The target is translation initiation factor 1A from Saccharolobus islandicus.

Target sequence: MPKKDRAQEAPSRDVPKPEEGQTICVVKKMLGGDHLVVLCMDGKERLARIPGKIRKKMWMREGDVVLVGIWDFQPNRCDILYKYGNDEIKRLVNENIISREVIDQLRG

Starting antibody Fv: VH: QVQLVQSGAEVKKPGASVKVSCKASGYTFTSDKTEWVRQAPRQGLEWMGEILPKVGFTRLNQKFKDRVTMTRDTSTSTVYMELSSLRSEDTAVYYCARNMSEEGEEYWGQGTLVTVSS VL: DIVMTQTPLSLSVTPGQPASISCRSSQSLLDFFGNTLLYWYLHKPGQPPQLLIYEASNRASGVPDRFSGSGSGTDFTLKISRVEAEDVGVYYCMQDLGNPSTFGGGTKVEIK

All structures and binding effects here are computed, and would need experiments to confirm them.

## Mutant 1

Relative to the starting design, H:L52D with H:G104D makes the Fv a better predicted binder. (H: and L: mark its heavy and light chains, each numbered sequentially; unprefixed residues are the target's.) In CDR-H2, leucine only rests against target H35, whereas aspartate also hydrogen-bonds to it, and H:K33 gains a salt bridge to D34. Position H:104 in CDR-H3 grazes I54 before and after. The new polar contacts may explain the gain, though neither change is tested alone. Both are carried forward.

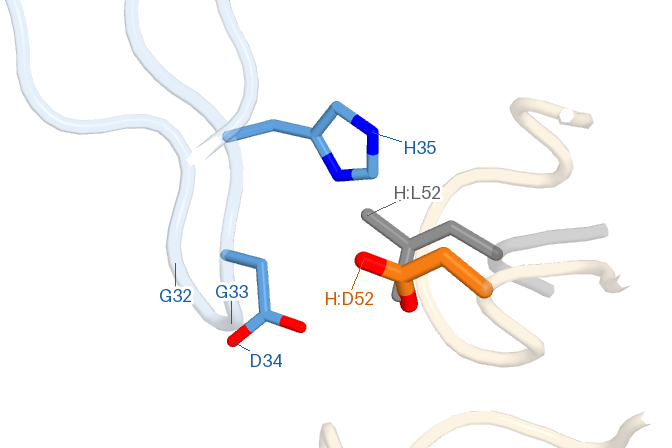
H:L52D beside target G32, G33, D34 and H35, with the old side chain gray, the new one orange and the target residues blue. The close-ups each come from a single predicted structure, whose polar contacts are dashed; the description keeps to bonds found in a majority of the models.

## Mutant 2

L:N99Y shows about the same predicted affinity as the best design so far. The CDR-L3 asparagine only brushes R49, W71 and D79, and tyrosine finds no lasting contact, so there seems little to lose here. Asparagine stays.

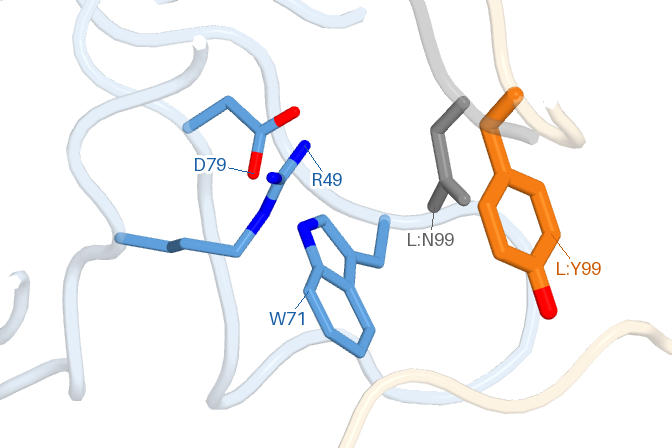
L:N99Y with target R49, W71 and D79.

## Mutant 3

Modelling places H:F57H below the best design so far. This CDR-H2 phenylalanine lies against target L31, H35 and L47, while histidine keeps only L47. A smaller, more polar ring probably covers the leucine patch less well. Phenylalanine stays.

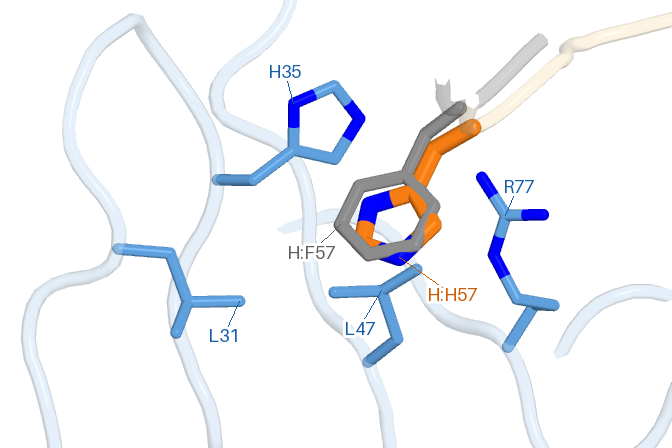
H:F57H with target L31, H35, L47 and R77.

## Mutant 4

H:N99E with H:S101T is predicted to disfavor complex formation. In CDR-H3, glutamate keeps asparagine's contact with K53 but loses I54, and threonine grazes only R55 where serine also reached I54. Hydrogen bonds from H:K33 and L:Y39 to the G52 and K53 backbone disappear, suggesting a looser hold on this target loop. Neither change is kept.

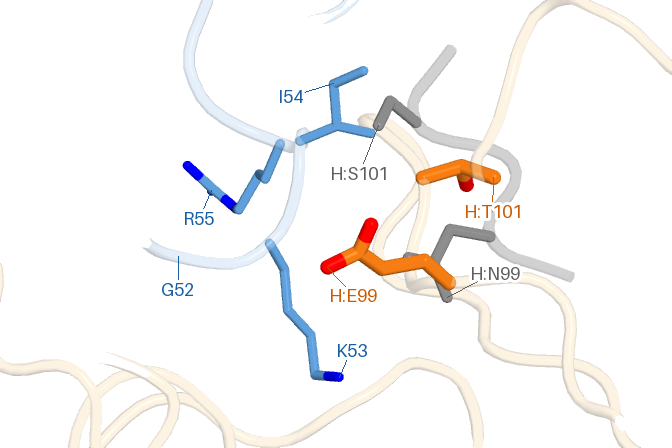
H:N99E and H:S101T with target G52, K53, I54 and R55.

## Mutant 5

Following H:S31N and H:F57D, predicted affinity falls far below that of the best design so far. The mutant cannot be placed reliably on the target, so its contacts are unknown. H:S31 in CDR-H1 only skimmed G33, while H:F57 covered target L31, H35 and L47. Putting a charge on that largely nonpolar patch is a plausible but unproven cause. Both changes are dropped.

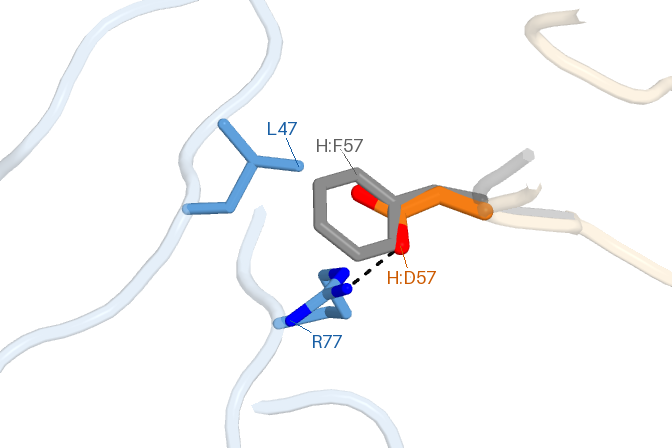
H:F57D with target L47 and R77, the old binder laid onto the new pose.

## Mutant 6

For H:N99D with L:F32R, the computed call is worse. Aspartate keeps the contacts with K53 and I54 and adds a hydrogen bond to the I54 backbone. In CDR-L1, phenylalanine touched target M60, I80, L81, Y82 and K83, but arginine holds only L81 and Y82. The lost hydrophobic packing may outweigh the added bond. Neither change is kept.

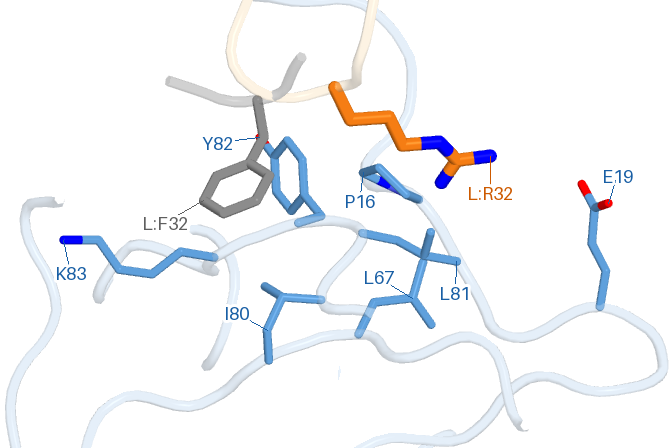
L:F32R with target residues including I80, L81, Y82 and K83.

## Mutant 7

Relative to the best design so far, H:D52K with L:Y54Q makes a poorer predicted binder. Lysine gives up the hydrogen bond to target H35 and pairs with D34, which loses its bridge to H:K33, so the lysines may compete. At framework position L:54, glutamine still meets I54 but offers no aromatic face. Either change could be responsible, and both are dropped.

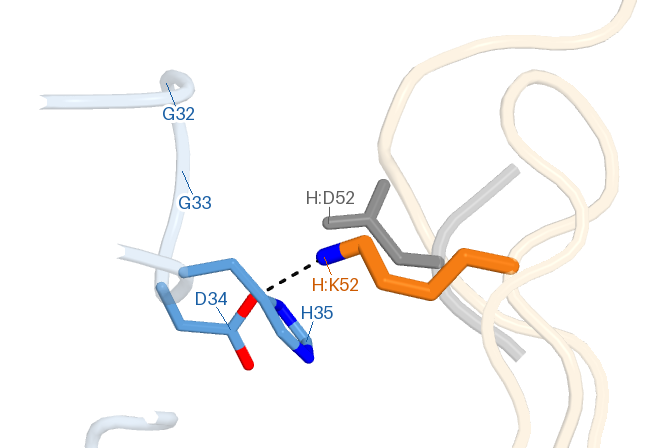
H:D52K with target G32, G33, D34 and H35.

## Mutant 8

H:K33N shows a loss in predicted affinity. The CDR-H1 lysine formed a salt bridge with D34, hydrogen-bonded to the G52 backbone and lay against K53. Asparagine only hydrogen-bonds to D34, which now has the acidic H:E50 and H:D52 close by. Lysine probably supplies both the reach to link two target loops and a positive charge among these acids. It stays.

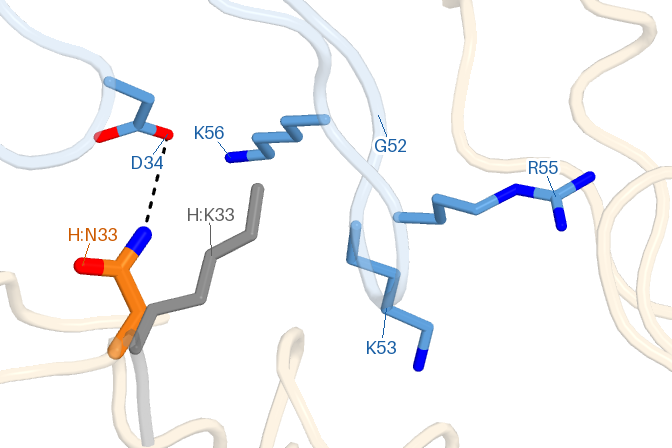
H:K33N with target D34, G52, K53, R55 and K56.

## Mutant 9

Modelling places H:M100D with L:F33Q above the best design so far. In CDR-H3, methionine had no stable contact, and aspartate just reaches I54. In CDR-L1, glutamine keeps phenylalanine's contact with M58 but gives up M60. Elsewhere, L:L51 meets I54 and H:K33 loses its bridge to D34. These contacts do not clearly explain the gain. Both changes are carried forward.

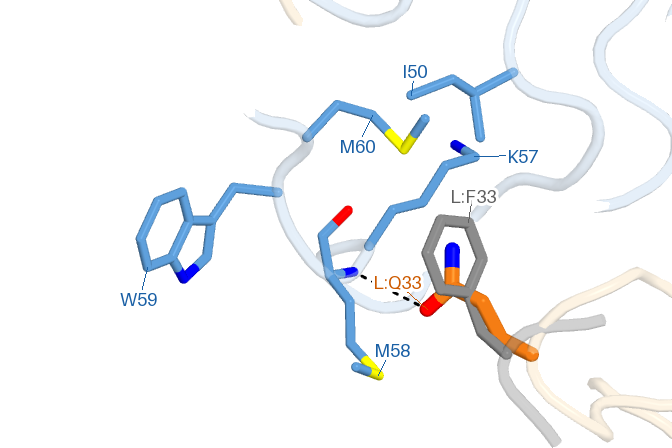
L:F33Q with target I50, K57, M58, W59 and M60.

## Mutant 10

H:D52N with H:S101P is expected to leave complex formation about the same. H:D52 only skims G32, G33 and H35 in the best design so far, whereas asparagine hydrogen-bonds to target H35 and the G32 backbone. Proline settles against I54, which serine merely grazed. Lost contacts of L:L51 with I54 and L:D96 with G52 may offset these additions. Neither change is kept.

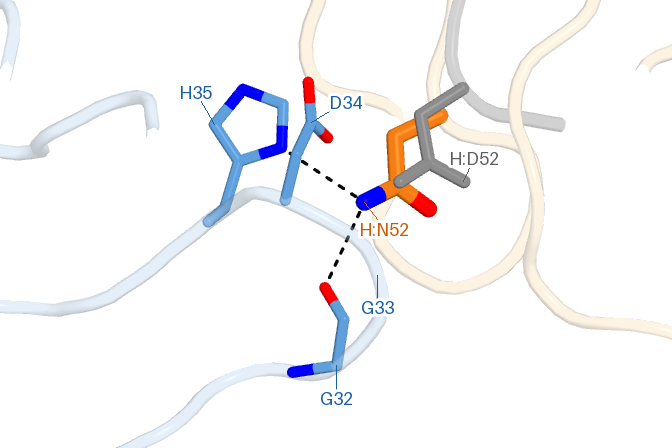
H:D52N with target G32, G33, D34 and H35.

## Mutant 11

Following H:V55L, predicted affinity rises above that of the best design so far. The CDR-H2 valine hardly reaches target L31, while the longer leucine sits against it, probably extending the hydrophobic cover that H:F57 provides. L:Q33 also gains a hydrogen bond to the W59 backbone. The change is carried forward.

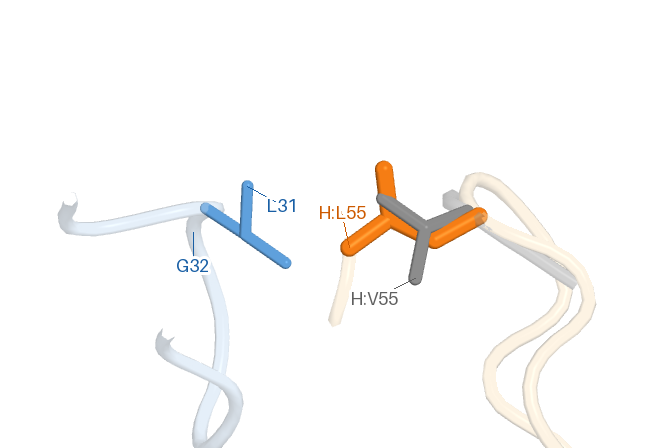
H:V55L with target L31 and G32.

## Mutant 12

For H:L55V with L:L97Y, the predicted verdict is worse. Returning to valine loosens the contact with target L31. In CDR-L3, tyrosine loses leucine's backbone hydrogen bond to R49 and only brushes R49, P51, D79 and L81. The reversion alone could explain a loss, so the tyrosine's share is unclear. Both leucines stay.

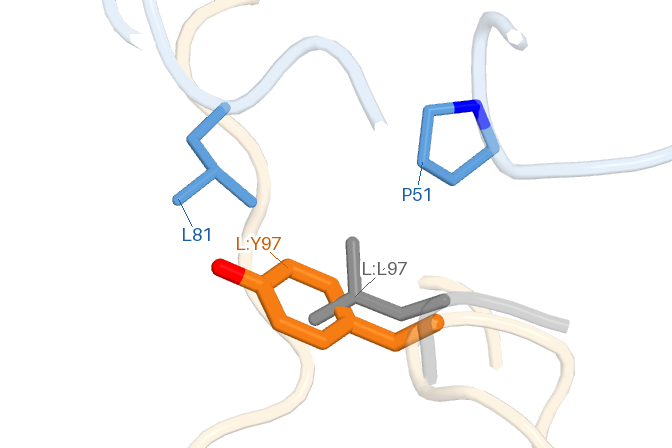
L:L97Y with target P51 and L81.

## Mutant 13

Relative to the best design so far, L:F32Q with L:N99M makes a far poorer predicted binder. Phenylalanine contacted I50, M60, I80, Y82 and K83, while glutamine meets only P16 and Y82. Methionine, like the asparagine it replaces, is peripheral and just grazes W71. Since position L:99 tolerated tyrosine, losing the L:F32 ring is the likelier cause. Both changes are dropped.

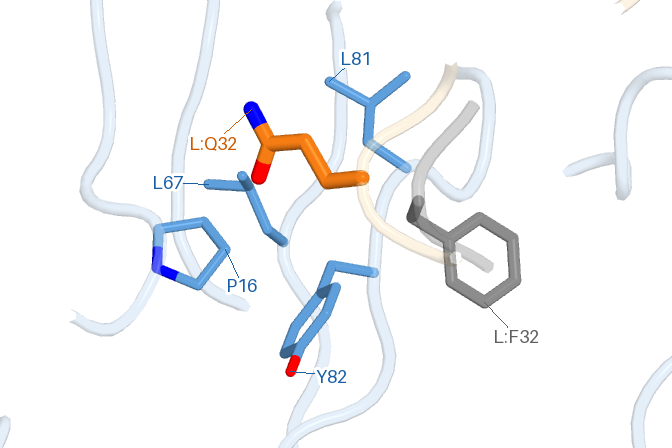
L:F32Q with target P16, L67, L81 and Y82, the old binder laid onto the new pose.

## Mutant 14

H:N99E with L:M94S shows essentially no change in computed affinity. Glutamate trades packing against K53 and I54 for a hydrogen bond to the I54 backbone, and comes near the like-charged D34. Serine at L:94 in CDR-L3 loses methionine's contact with K53. Gains and losses may balance. Neither change is kept.

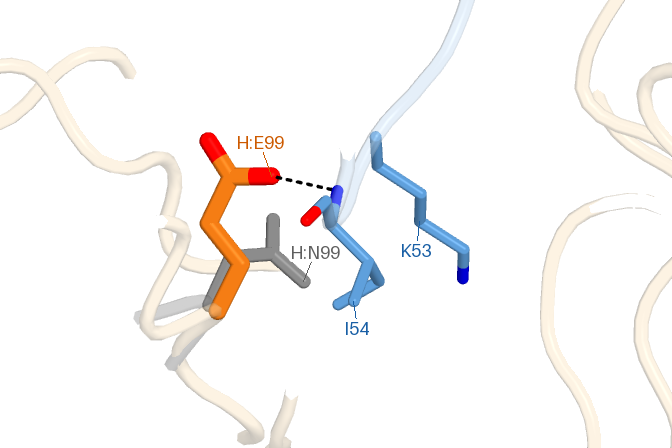
H:N99E with target K53 and I54.

## Mutant 15

Modelling places H:S101Y roughly level with the best design so far. Serine touches I54, whereas tyrosine spreads over K53, I54, R55 and K56 and hydrogen-bonds to D34. However, H:N99 loses its contacts with K53 and I54, so the ring may simply replace packing that a neighbor already supplied. Serine stays.

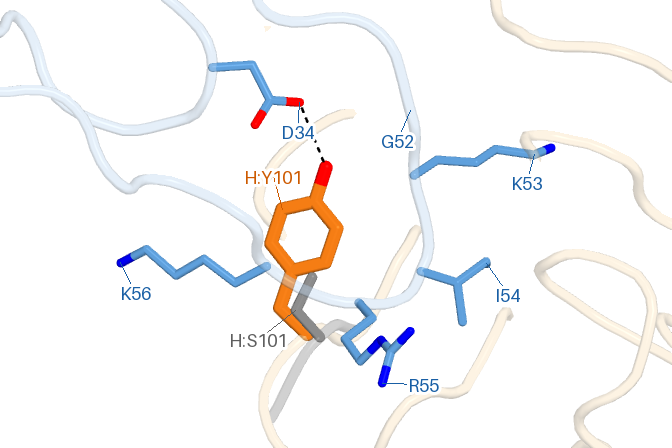
H:S101Y with target D34 and G52 through K56.

## Mutant 16

H:N99D is predicted to leave complex formation largely unaffected. Aspartate keeps the contact with I54 and loses the one with K53. This tolerance points to L:F32R as the cause of the loss in mutant 6, although the background differs. Asparagine stays.

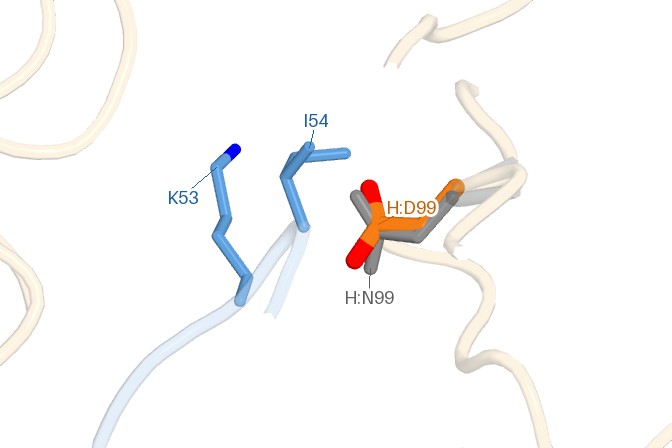
H:N99D with target K53 and I54.

## The final design

The best design overall is mutant 11, which carries H:L52D, H:V55L, H:M100D, H:G104D and L:F33Q. It is predicted to bind far better than the start, and its interface is modelled with confidence.

Final sequence: VH: QVQLVQSGAEVKKPGASVKVSCKASGYTFTSDKTEWVRQAPRQGLEWMGEIDPKLGFTRLNQKFKDRVTMTRDTSTSTVYMELSSLRSEDTAVYYCARNDSEEDEEYWGQGTLVTVSS VL: DIVMTQTPLSLSVTPGQPASISCRSSQSLLDFQGNTLLYWYLHKPGQPPQLLIYEASNRASGVPDRFSGSGSGTDFTLKISRVEAEDVGVYYCMQDLGNPSTFGGGTKVEIK

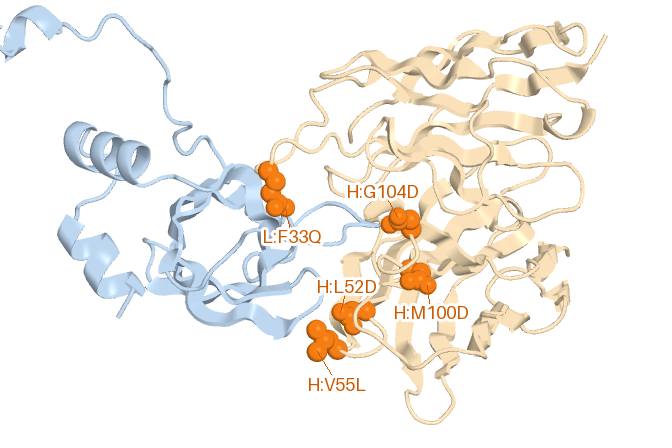
The whole final complex, with the target pale blue, the binder pale orange and side chains that differ from the start as orange spheres.

## What the target wants from a binder

The predictions favor two hydrophobic anchors flanking a polar site for target K53. One is H:F57, helped by leucine at H:55, on the patch formed by target L31, H35 and L47. The other is L:F32, against I50, M60, I80, Y82 and K83. Every mutant with a polar or charged replacement for either phenylalanine fares worse, though only H:F57H is tested alone.

Between the anchors, K53 forms salt bridges with H:E35 and H:E106 and hydrogen bonds with L:Y39 and L:Y41, while L:D96 holds the G52 backbone. These binder residues are never varied, so their importance is inferred from the structure. Lysine is favored over asparagine at H:33, where it links D34 to G52.

A small polar residue, aspartate or asparagine, appears to suit H:52. Aspartates at H:100 and H:104 and glutamine at L:33 belong to favorable pairs of changes, without separate evidence for each. In the final model, H:D104 pairs with K56 and L:Q33 hydrogen-bonds to the W59 backbone.

The predictions argue against making the anchors polar or shortening H:K33 or H:L55, and against the pairs H:D52K with L:Y54Q and H:N99E with H:S101T. Single changes at H:99, H:101 and L:99 are tolerated but bring no predicted gain, even when the new side chain touches more of the target.